# Substitutions in a nanobody against [ribosomal protein bS18]-alanine N-acetyltransferase

Target, from Pseudomonadota: MSAPQRSPASVRQRGGAAAPGHGLRLRPMTAADLDAVIEIEHAAYGFPWTRGNFVDSLAAGHRGELLVHANGSVIGYCLAMRGVDEMHLLNLTVAPRHQRQGHACRLLDALERHCRALGIGRIWLEVRMSNAGARRLYLRRGFVETGLRRGYYPAGAAGREDALVMQLELPAGRSDAPSDALDR

Starting nanobody binder, numbered sequentially along the chain: QVQLVETGGGLVQAGGSLRLSCAASGRGFRMYAMAWFRQAPGTEREFVALIDYRGYTEYADSVKGRFVISRDNDKNMAYLQMNSLKSEDTAIYYCGAASVLGPRRGRYPSDYQYWGQGTQVTVSS

Folding the sequences together gives this model.
Amino acid sequence: MSAPQRSPASVRQRGGAAAPGHGLRLRPMTAADLDAVIEIEHAAYGFPWTRGNFVDSLAAGHRGELLVHANGSVIGYCLAMRGVDEMHLLNLTVAPRHQRQGHACRLLDALERHCRALGIGRIWLEVRMSNAGARRLYLRRGFVETGLRRGYYPAGAAGREDALVMQLELPAGRSDAPSDALDR
Amino acid sequence: QVQLVETGGGLVQAGGSLRLSCAASGRGFRMYAMAWFRQAPGTEREFVALIDYRGYTEYADSVKGRFVISRDNDKNMAYLQMNSLKSEDTAIYYCGAASVLGPRRGRYPSDYQYWGQGTQVTVSS
């Protein structure tokens, strides 16, 4: 009935510039994108992935997806690795100057749609214990904390930092929703 | 597709040391979890050690403190340094690789997609 609802009006402000939703596109990451991706990665993290990590991720057949502005600039990206019955979210990144505008949610929505289309029932990830912003985002998205990996991340002179393990269950679209209508 | 080849097995005296190597061919090595399993005659393949793409390691209790798993991503190699070897360590050692390990996975052979053909380690008393 109602097609996928974009919110162009809610992001269109003051003067009719193109709505952020109208100027945004998701597309597959390729090796040609890596210069832009690596600049964002280095700006966003103290311990960024290397170019070799991105090259090998794509070569291993991982899902790489970009969020791109209409002008061609890369806003953010997501890399994930499909398992048998689960998806491992490896990297979810929004360029610092584009953060806090819902872009991480747009990338996560795309990953969730992909998982549902493939019948994959869960997404899991690691996140630094100190990354309160990402942890709050994942909690709001319905991820739950399921474990701890001690010393998982480098922390420079402080040695290493633990990772919190979080999982999101993806029911098949009709699990116990209060409106269990005649969905097929 | 990934192919794995183990080397470095052999005969060693109890108390001795041995280093196994696992050479990976194909692309994507930096993003794989690598593991060593072993199998003695009449037993199932038993977990020894794993190392994930970030370098996080886990060990079977029977080898903790004696064995060290490592990787060299520039050479597409995983290693198992085995120290203080015991007769119980005698087995065929297999290298395994997986592109995905869940948070409580990695200790079972079914968690790994690619395997080498194995290398024999024999510890004599």
């Amino acid at each position: 009935m109602s097609a996928p609802q974009r919110s162009p009006a809610s992001v269109r402000q003051r003067g009719g510039a193109a709505a952020p939703g109208h100027g945004l596109r998701l597309r597959p990451m390729t090796a040609a994108d890596l210069d832009a991706v690596i600049e964002i990665e280095h700006a966003a993290y103290g311990f960024p992935w290397t170019r070799g990590n991105f090259v090998d991720s794509l070569a291993a057949g991982h899902r790489g997806e970009l969020l791109v502005h209409a002008n061609g600039s890369v806003i953010g990206y997501c890399l994930a690795m499909r398992g048998v019955d689960e998806m491992h979210l490896l990297n979810l990144t929004v360029a610092p100057r584009h953060q806090r505008q819902g872009h991480a949610c747009r990338l996560l929505d795309a990953l969730e749609r992909h998982c549902r289309a493939l019948g994959i029932g869960r997404i899991w990830l690691e996140v630094r214990m100190s990354n309160a912003g990402a942890r709050r985002l994942y909690l709001r998205r319905g991820f739950v904390e399921t474990g701890l990996r001690r010393g998982y991340y480098p922390a420079g002179a402080a040695g290493r930092e633990d990772a919190l393990v979080m999982q999101l269950e993806l029911p098949a679209g009709r699990s116990d929703a209060p409106s269990d209508a005649l969905d097929r | 597709q990934v192919q794995l080849v183990e080397t470095g097995g052999g005969l060693v005296q109890a108390g001795g040391s041995l280093r196994l190597s696992c050479a990976a061919s194909g692309r994507g090595f930096r993003m794989y979890a690598m593991a060593w399993f072993r199998q003695a005659p009449g037993t199932e393949r038993e977990f020894v050690a794993l190392i994930d793409y970030r370098g996080y390691t886990e060990y079977a209790d029977s080898v903790k403190g004696r064995f060290v798993i490592s990787r060299d991503n520039d050479k597409n190699m995983a290693y198992l340094q085995m120290n203080s070897l015991k007769s119980e360590d005698t087995a065929i050692y297999y290298c395994g690789a997986a592109s995905v390990l869940g948070p409580r996975r990695g200790r079972y052979p079914s968690d790994y997609q690619y395997w080498g053909q194995g290398t024999q380690v024999t510890v004599s008393s």

All structures and binding effects were computed, not measured.

## Y53F/V100E/L101P

In the starting design, the first template, binder Y53 contacted target L90, V100 lay against target M81, R82 and G83, and L101 grazed target H88 and W124. The variant was predicted to keep about the same affinity, and the template stayed. F53 added target W49 and E100 hydrogen-bonded to target H88 and W124, while P101 made no lasting contact. Gains and losses may have cancelled.

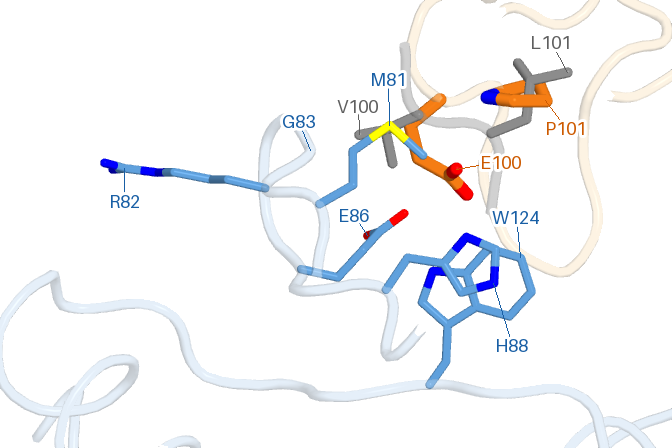
V100E/L101P near target M81, H88 and W124, with old side chains gray, new ones orange and target residues blue. In every panel, a dashed line is a polar contact in that particular model; only those that persist from model to model count as bonds in the text.

## Y53F/V100E/G102R

The Y53 and V100 substitutions were paired with one at binder G102, whose backbone hydrogen-bonded to target R149. With Y53F/V100E/G102R, the binder was expected to bind more tightly, and this became the template. F53 met target W49, and E100 hydrogen-bonded to target W124. R102 hydrogen-bonded to target Q167 and replaced binder R105 in a salt bridge with target E86. Comparison with the previous variant suggested that the arginine helped, although position 101 also differed.

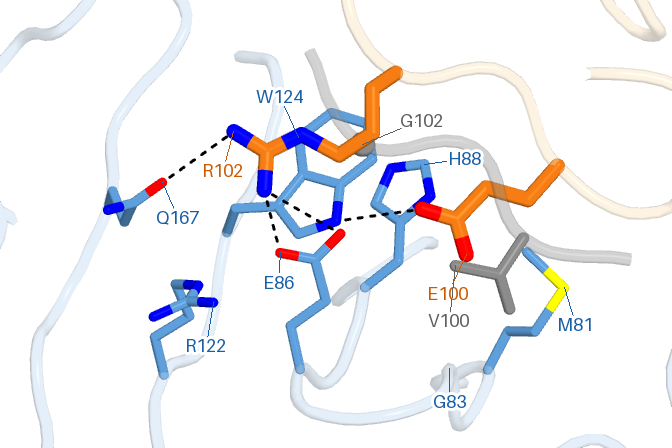
V100E/G102R near target E86, W124 and Q167.

## F29G/D52G/E100H

Binder F29 hydrogen-bonded through its backbone to target D56, D52 to target Y152, and E100 to target W124. Introducing F29G/D52G/E100H lowered predicted binding sharply. No reliable binding mode emerged; the glycines may have loosened CDR1 and CDR2.

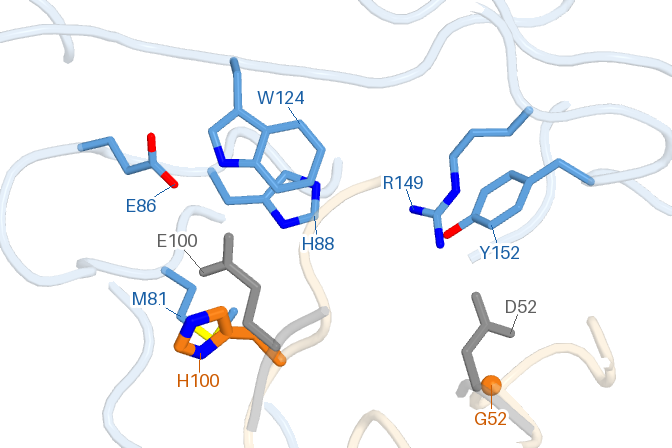
E100H/D52G overlaid on the template's pose, near target W124 and Y152.

## R27T/G55E

Binder R27 rested against target A59, and G55 brushed target R160. The R27T/G55E variant gained predicted affinity and became the template. T27 and E55 only skimmed those same residues, so the contacts did not explain the gain.

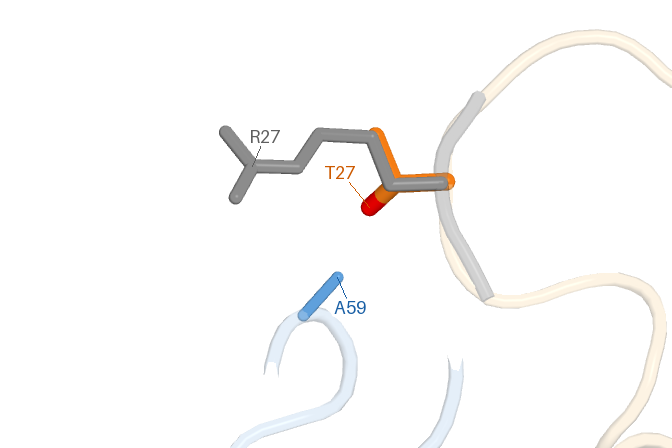
R27T beside target A59.

## T27R/A98S/L101P

Binder T27 grazed target A59, A98 had no stable contact, and L101 brushed target W124 and R149. With T27R/A98S/L101P, the binder was expected to bind more tightly, and the template advanced again. R27 regained target A59, S98 stayed out of contact, and P101 nestled against target H62, M81 and L90. Binder R102 moved toward target R149, and Y56 gained a hydrogen bond to the target R150 backbone. Proline may have shaped CDR3 favorably, but it was not isolated and had made no such contacts in the first variant.

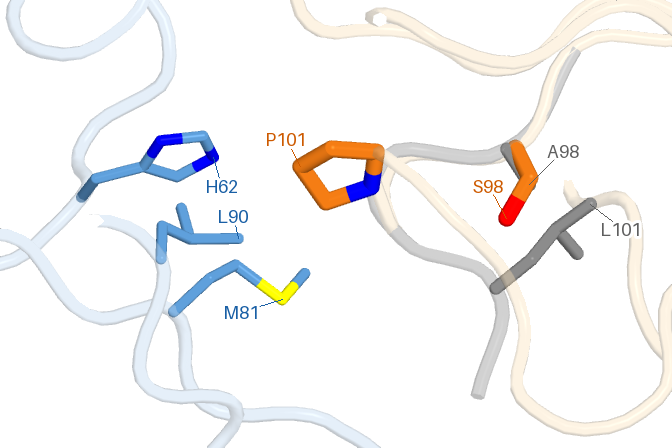
L101P/A98S near target H62, M81 and L90, with the old binder overlaid on the new pose.

## F29Q/E58Q

Binder F29 made its backbone hydrogen bond to target D56, and E58 lightly touched target R149. Introducing F29Q/E58Q greatly lowered predicted binding. The complex could not be modelled with confidence. Glutamine can make the same backbone bond, so the phenyl ring may have supported CDR1 itself, though E58Q could also have contributed.

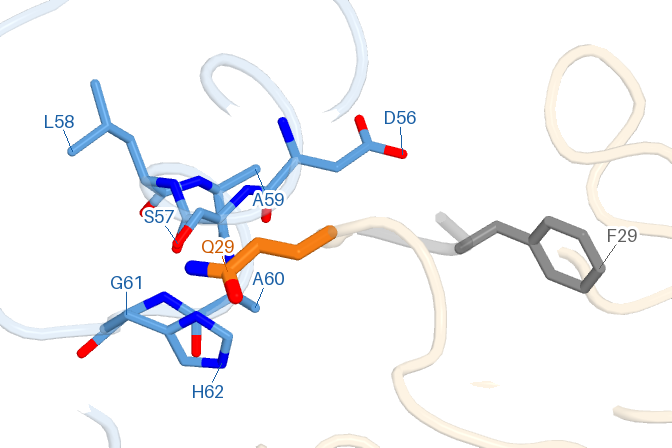
F29Q overlaid on the template's pose, near target D56 through H62.

## P101L/R104G

Binder P101 sat against target H62, M81 and L90. Binder R104 formed a salt bridge with target E86, lay against target W124, and hydrogen-bonded to target Q167 and, through its backbone, R149. The P101L/R104G variant lost predicted affinity and was dropped. L101 only grazed target R149, and G104 disengaged. Binder R102 took over target E86 and W124, perhaps cushioning the loss.

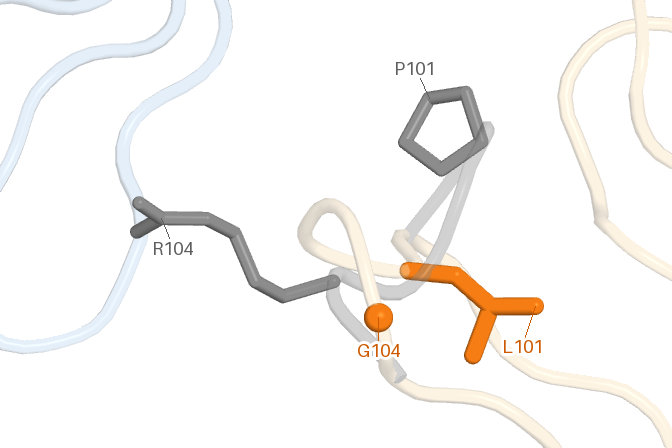
R104G/P101L with the old binder overlaid on the new pose and no target residue close enough to draw.

## P101F/P103S/R104H

Binder P103 brushed target R149, between P101 at target M81 and R104 at target E86. With P101F/P103S/R104H, the binder was expected to bind far less tightly. F101 contacted target M81, H88 and W124, and S103 hydrogen-bonded to target E86, but H104 only skimmed target R149. These contacts apparently could not replace the salt bridge or the prolines' rigidity.

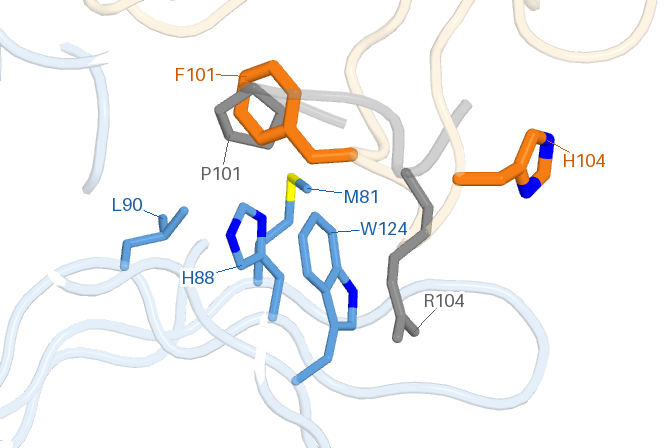
P101F/R104H near target M81, H88 and W124, with the old binder overlaid on the new pose.

## P101T/R104W

Binder P101 again started against target H62, M81 and L90, and R104 at target E86. Introducing P101T/R104W lowered modelled binding steeply. The pose shifted: T101 kept target M81 and made a backbone hydrogen bond to target W124, while W104 lay along target G147, L148 and R149. An uncharged ring seemed a poor substitute for arginine.

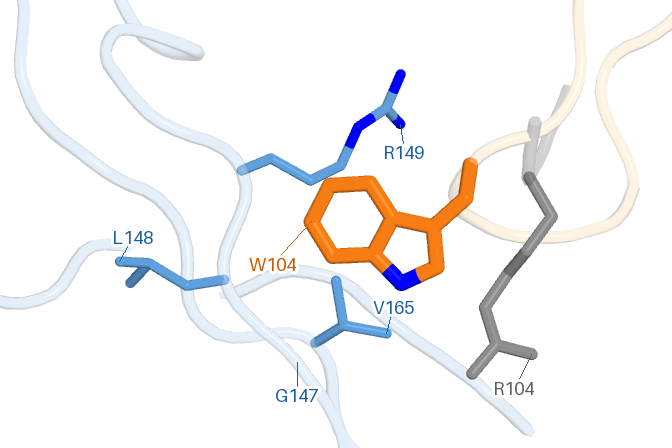
R104W near target G147, L148 and R149, with the old binder overlaid on the new pose.

## E100V/P101L/R102G

Binder E100 and P101 both touched target M81, while R102 lay against target Y152 and, despite the like charge, R149. This variant, which restored the starting residues, lost much of its predicted affinity. All three made only glancing contact, and binder R104 lost its backbone bond to target R149, suggesting that the segment helped position R104.

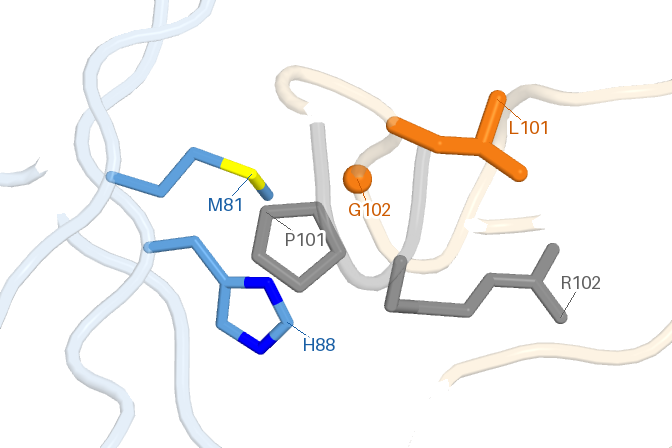
R102G/P101L near target M81 and H88, with the old binder overlaid on the new pose.

## E58D/R102L

Binder E58 grazed target R149, and R102 contacted target R149 and Y152. With E58D/R102L, the binder was expected to bind less tightly. D58 lost contact, L102 only brushed target W124 and R149, and binder Y56 lost its bond to target R150. Any relief of charge repulsion was apparently outweighed by lost packing.

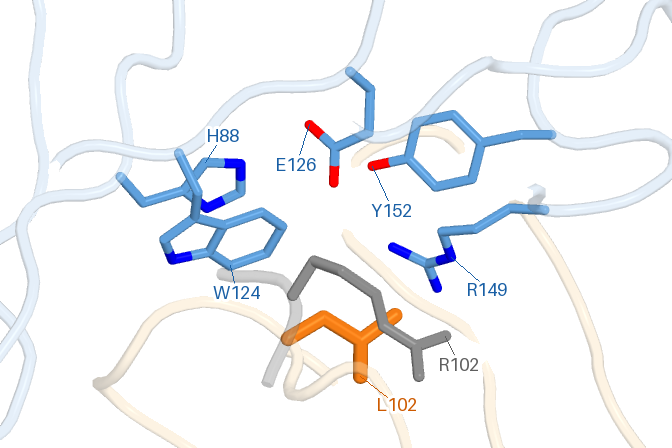
R102L near target W124, R149 and Y152.

## F29I/R104F

Binder F29 bonded to target D56, and R104 to target E86 and Q167. Introducing F29I/R104F strongly lowered predicted binding. I29 merely skimmed target D56, and F104 settled against target G147 and V165. Hydrophobic contact probably could not repay the missing polar bonds.

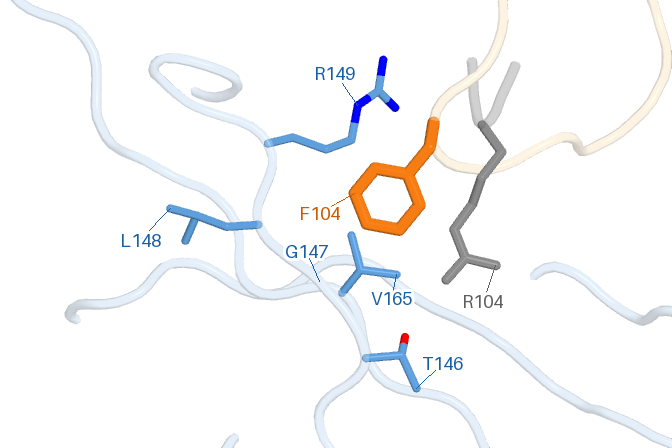
R104F near target G147 and V165, with the old binder overlaid on the new pose.

## R54G/S99R/R104A

Binder R54 formed a salt bridge with target E126, hydrogen-bonded to target Y152 and the L90 backbone, and lay against target Y152 and Y153. Binder S99 brushed target H62 and M81, and R104 paired with target E86. The R54G/S99R/R104A variant suffered a large loss of predicted affinity. G54 disengaged, R99 added nothing, and A104 only grazed target W124. Removing both salt bridges was the likely cause.

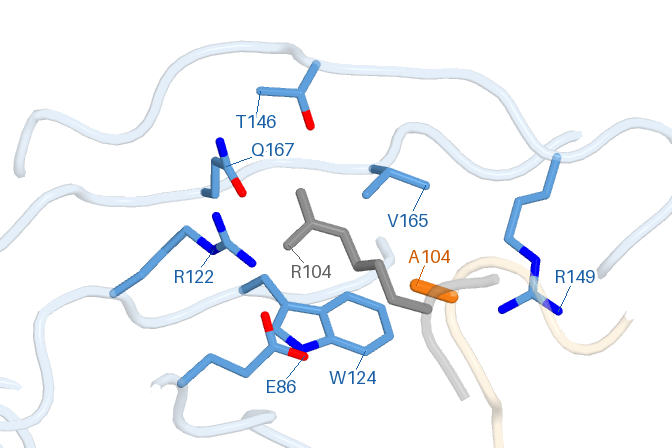
R104A near target E86, W124 and Q167.

## S99N/P101F

Binder S99 skimmed target H62 and M81, while P101 sat firmly against them and target L90. With S99N/P101F, the binder was expected to bind much less tightly. Both new residues made only light contact, and binder E100 left target M81. Since R104 was retained, this suggested that the segment before it mattered in its own right.

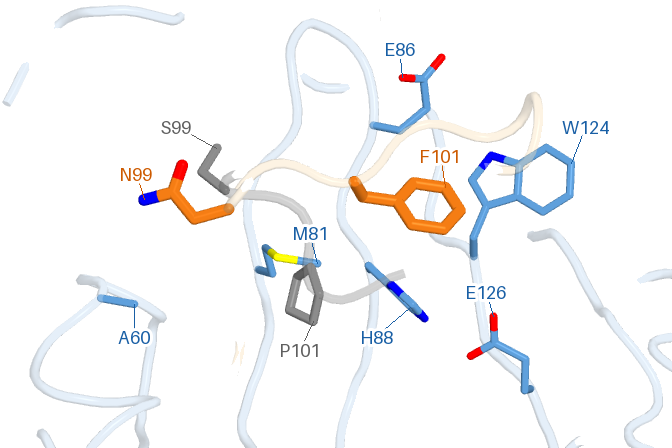
P101F/S99N near target M81, H88 and W124, with the old binder overlaid on the new pose.

## F29V/R54L/Y56L

Binder F29 bonded to target D56 and R54 to target E126, while Y56 lay against target G151 and Y152 and hydrogen-bonded to the target R150 backbone. Introducing F29V/R54L/Y56L lowered predicted binding drastically. The pose shifted, V29 lost contact, L54 moved to target W49 and N53, and L56 met target Y152 and Y153. Leucines could not supply the side-chain bonds that probably aligned CDR2.

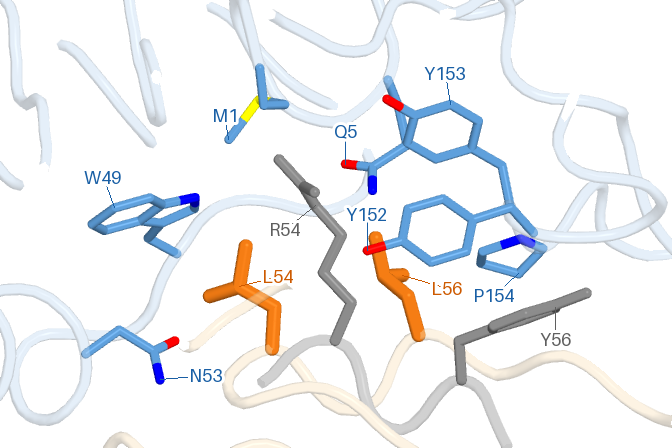
R54L/Y56L near target W49, N53, Y152 and Y153.

## R30F/Y56F

Binder R30 touched target G52 and held target D56 through a salt bridge and a backbone hydrogen bond; binder Y56 bonded to target R150. The R30F/Y56F variant lost a great deal of predicted affinity. F30 kept the backbone bond and F56 its packing, which pointed to the missing charge, the missing hydroxyl, or both.

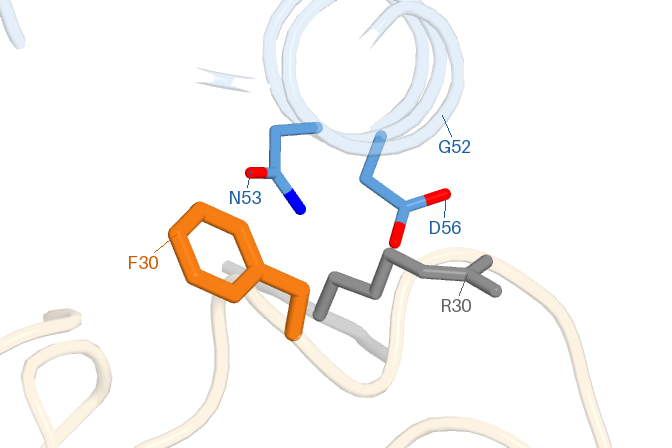
R30F near target G52, N53 and D56.

## D52L/P101G/R102Q

Binder D52 hydrogen-bonded to target Y152, P101 contacted target H62, M81 and L90, and R102 lay against target R149 and Y152. With D52L/P101G/R102Q, the binder was expected to bind far less tightly. G101 made a backbone bond with target R82, but L52 and Q102 made only faint contact, and binder R54 lost its salt bridge. Both loops seemed to have been disturbed.

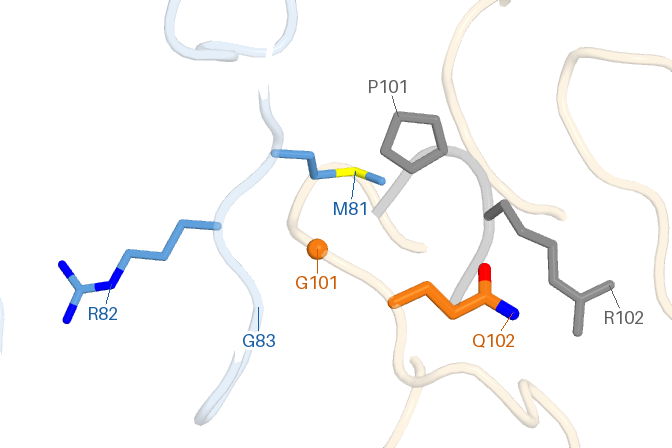
R102Q/P101G near target M81, R82 and G83, with the old binder overlaid on the new pose.

## What the predictions favor

The best design was the template reached with T27R/A98S/L101P, which differed from the start by Y53F/G55E/A98S/V100E/L101P/G102R. It had a confidently modelled interface and was predicted to bind far better than the start.

Final sequence: QVQLVETGGGLVQAGGSLRLSCAASGRGFRMYAMAWFRQAPGTEREFVALIDFREYTEYADSVKGRFVISRDNDKNMAYLQMNSLKSEDTAIYYCGASSEPRPRRGRYPSDYQYWGQGTQVTVSS

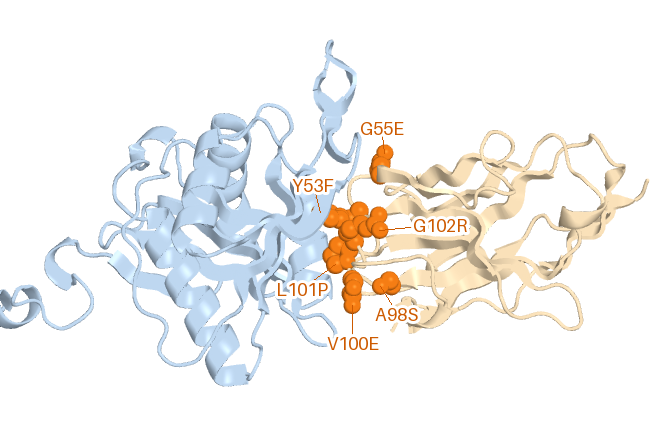
The final complex, with the target pale blue, the binder pale orange and side chains that differ from the start as orange spheres.

Substitutions always came in groups, so individual preferences remained inferences. The predictions favored arginines facing the target's acidic residues: binder R30 at target D56, R54 at target E126, and R104 at target E86. Around target Y152, they favored the hydrogen-bonding side chains of binder D52 and Y56 and the long side chain of R102. Compact binder P101 suited target H62, M81 and L90, with E100 alongside. Binder M31 and F53 provided hydrophobic cover for target W49, although M31 was never varied. Position 27 accepted threonine or arginine.

Every variant that replaced binder F29, P101 or R104 was predicted to bind worse. The predictions argued against changing those residues, and against trading salt bridges or hydrogen bonds for hydrophobic bulk.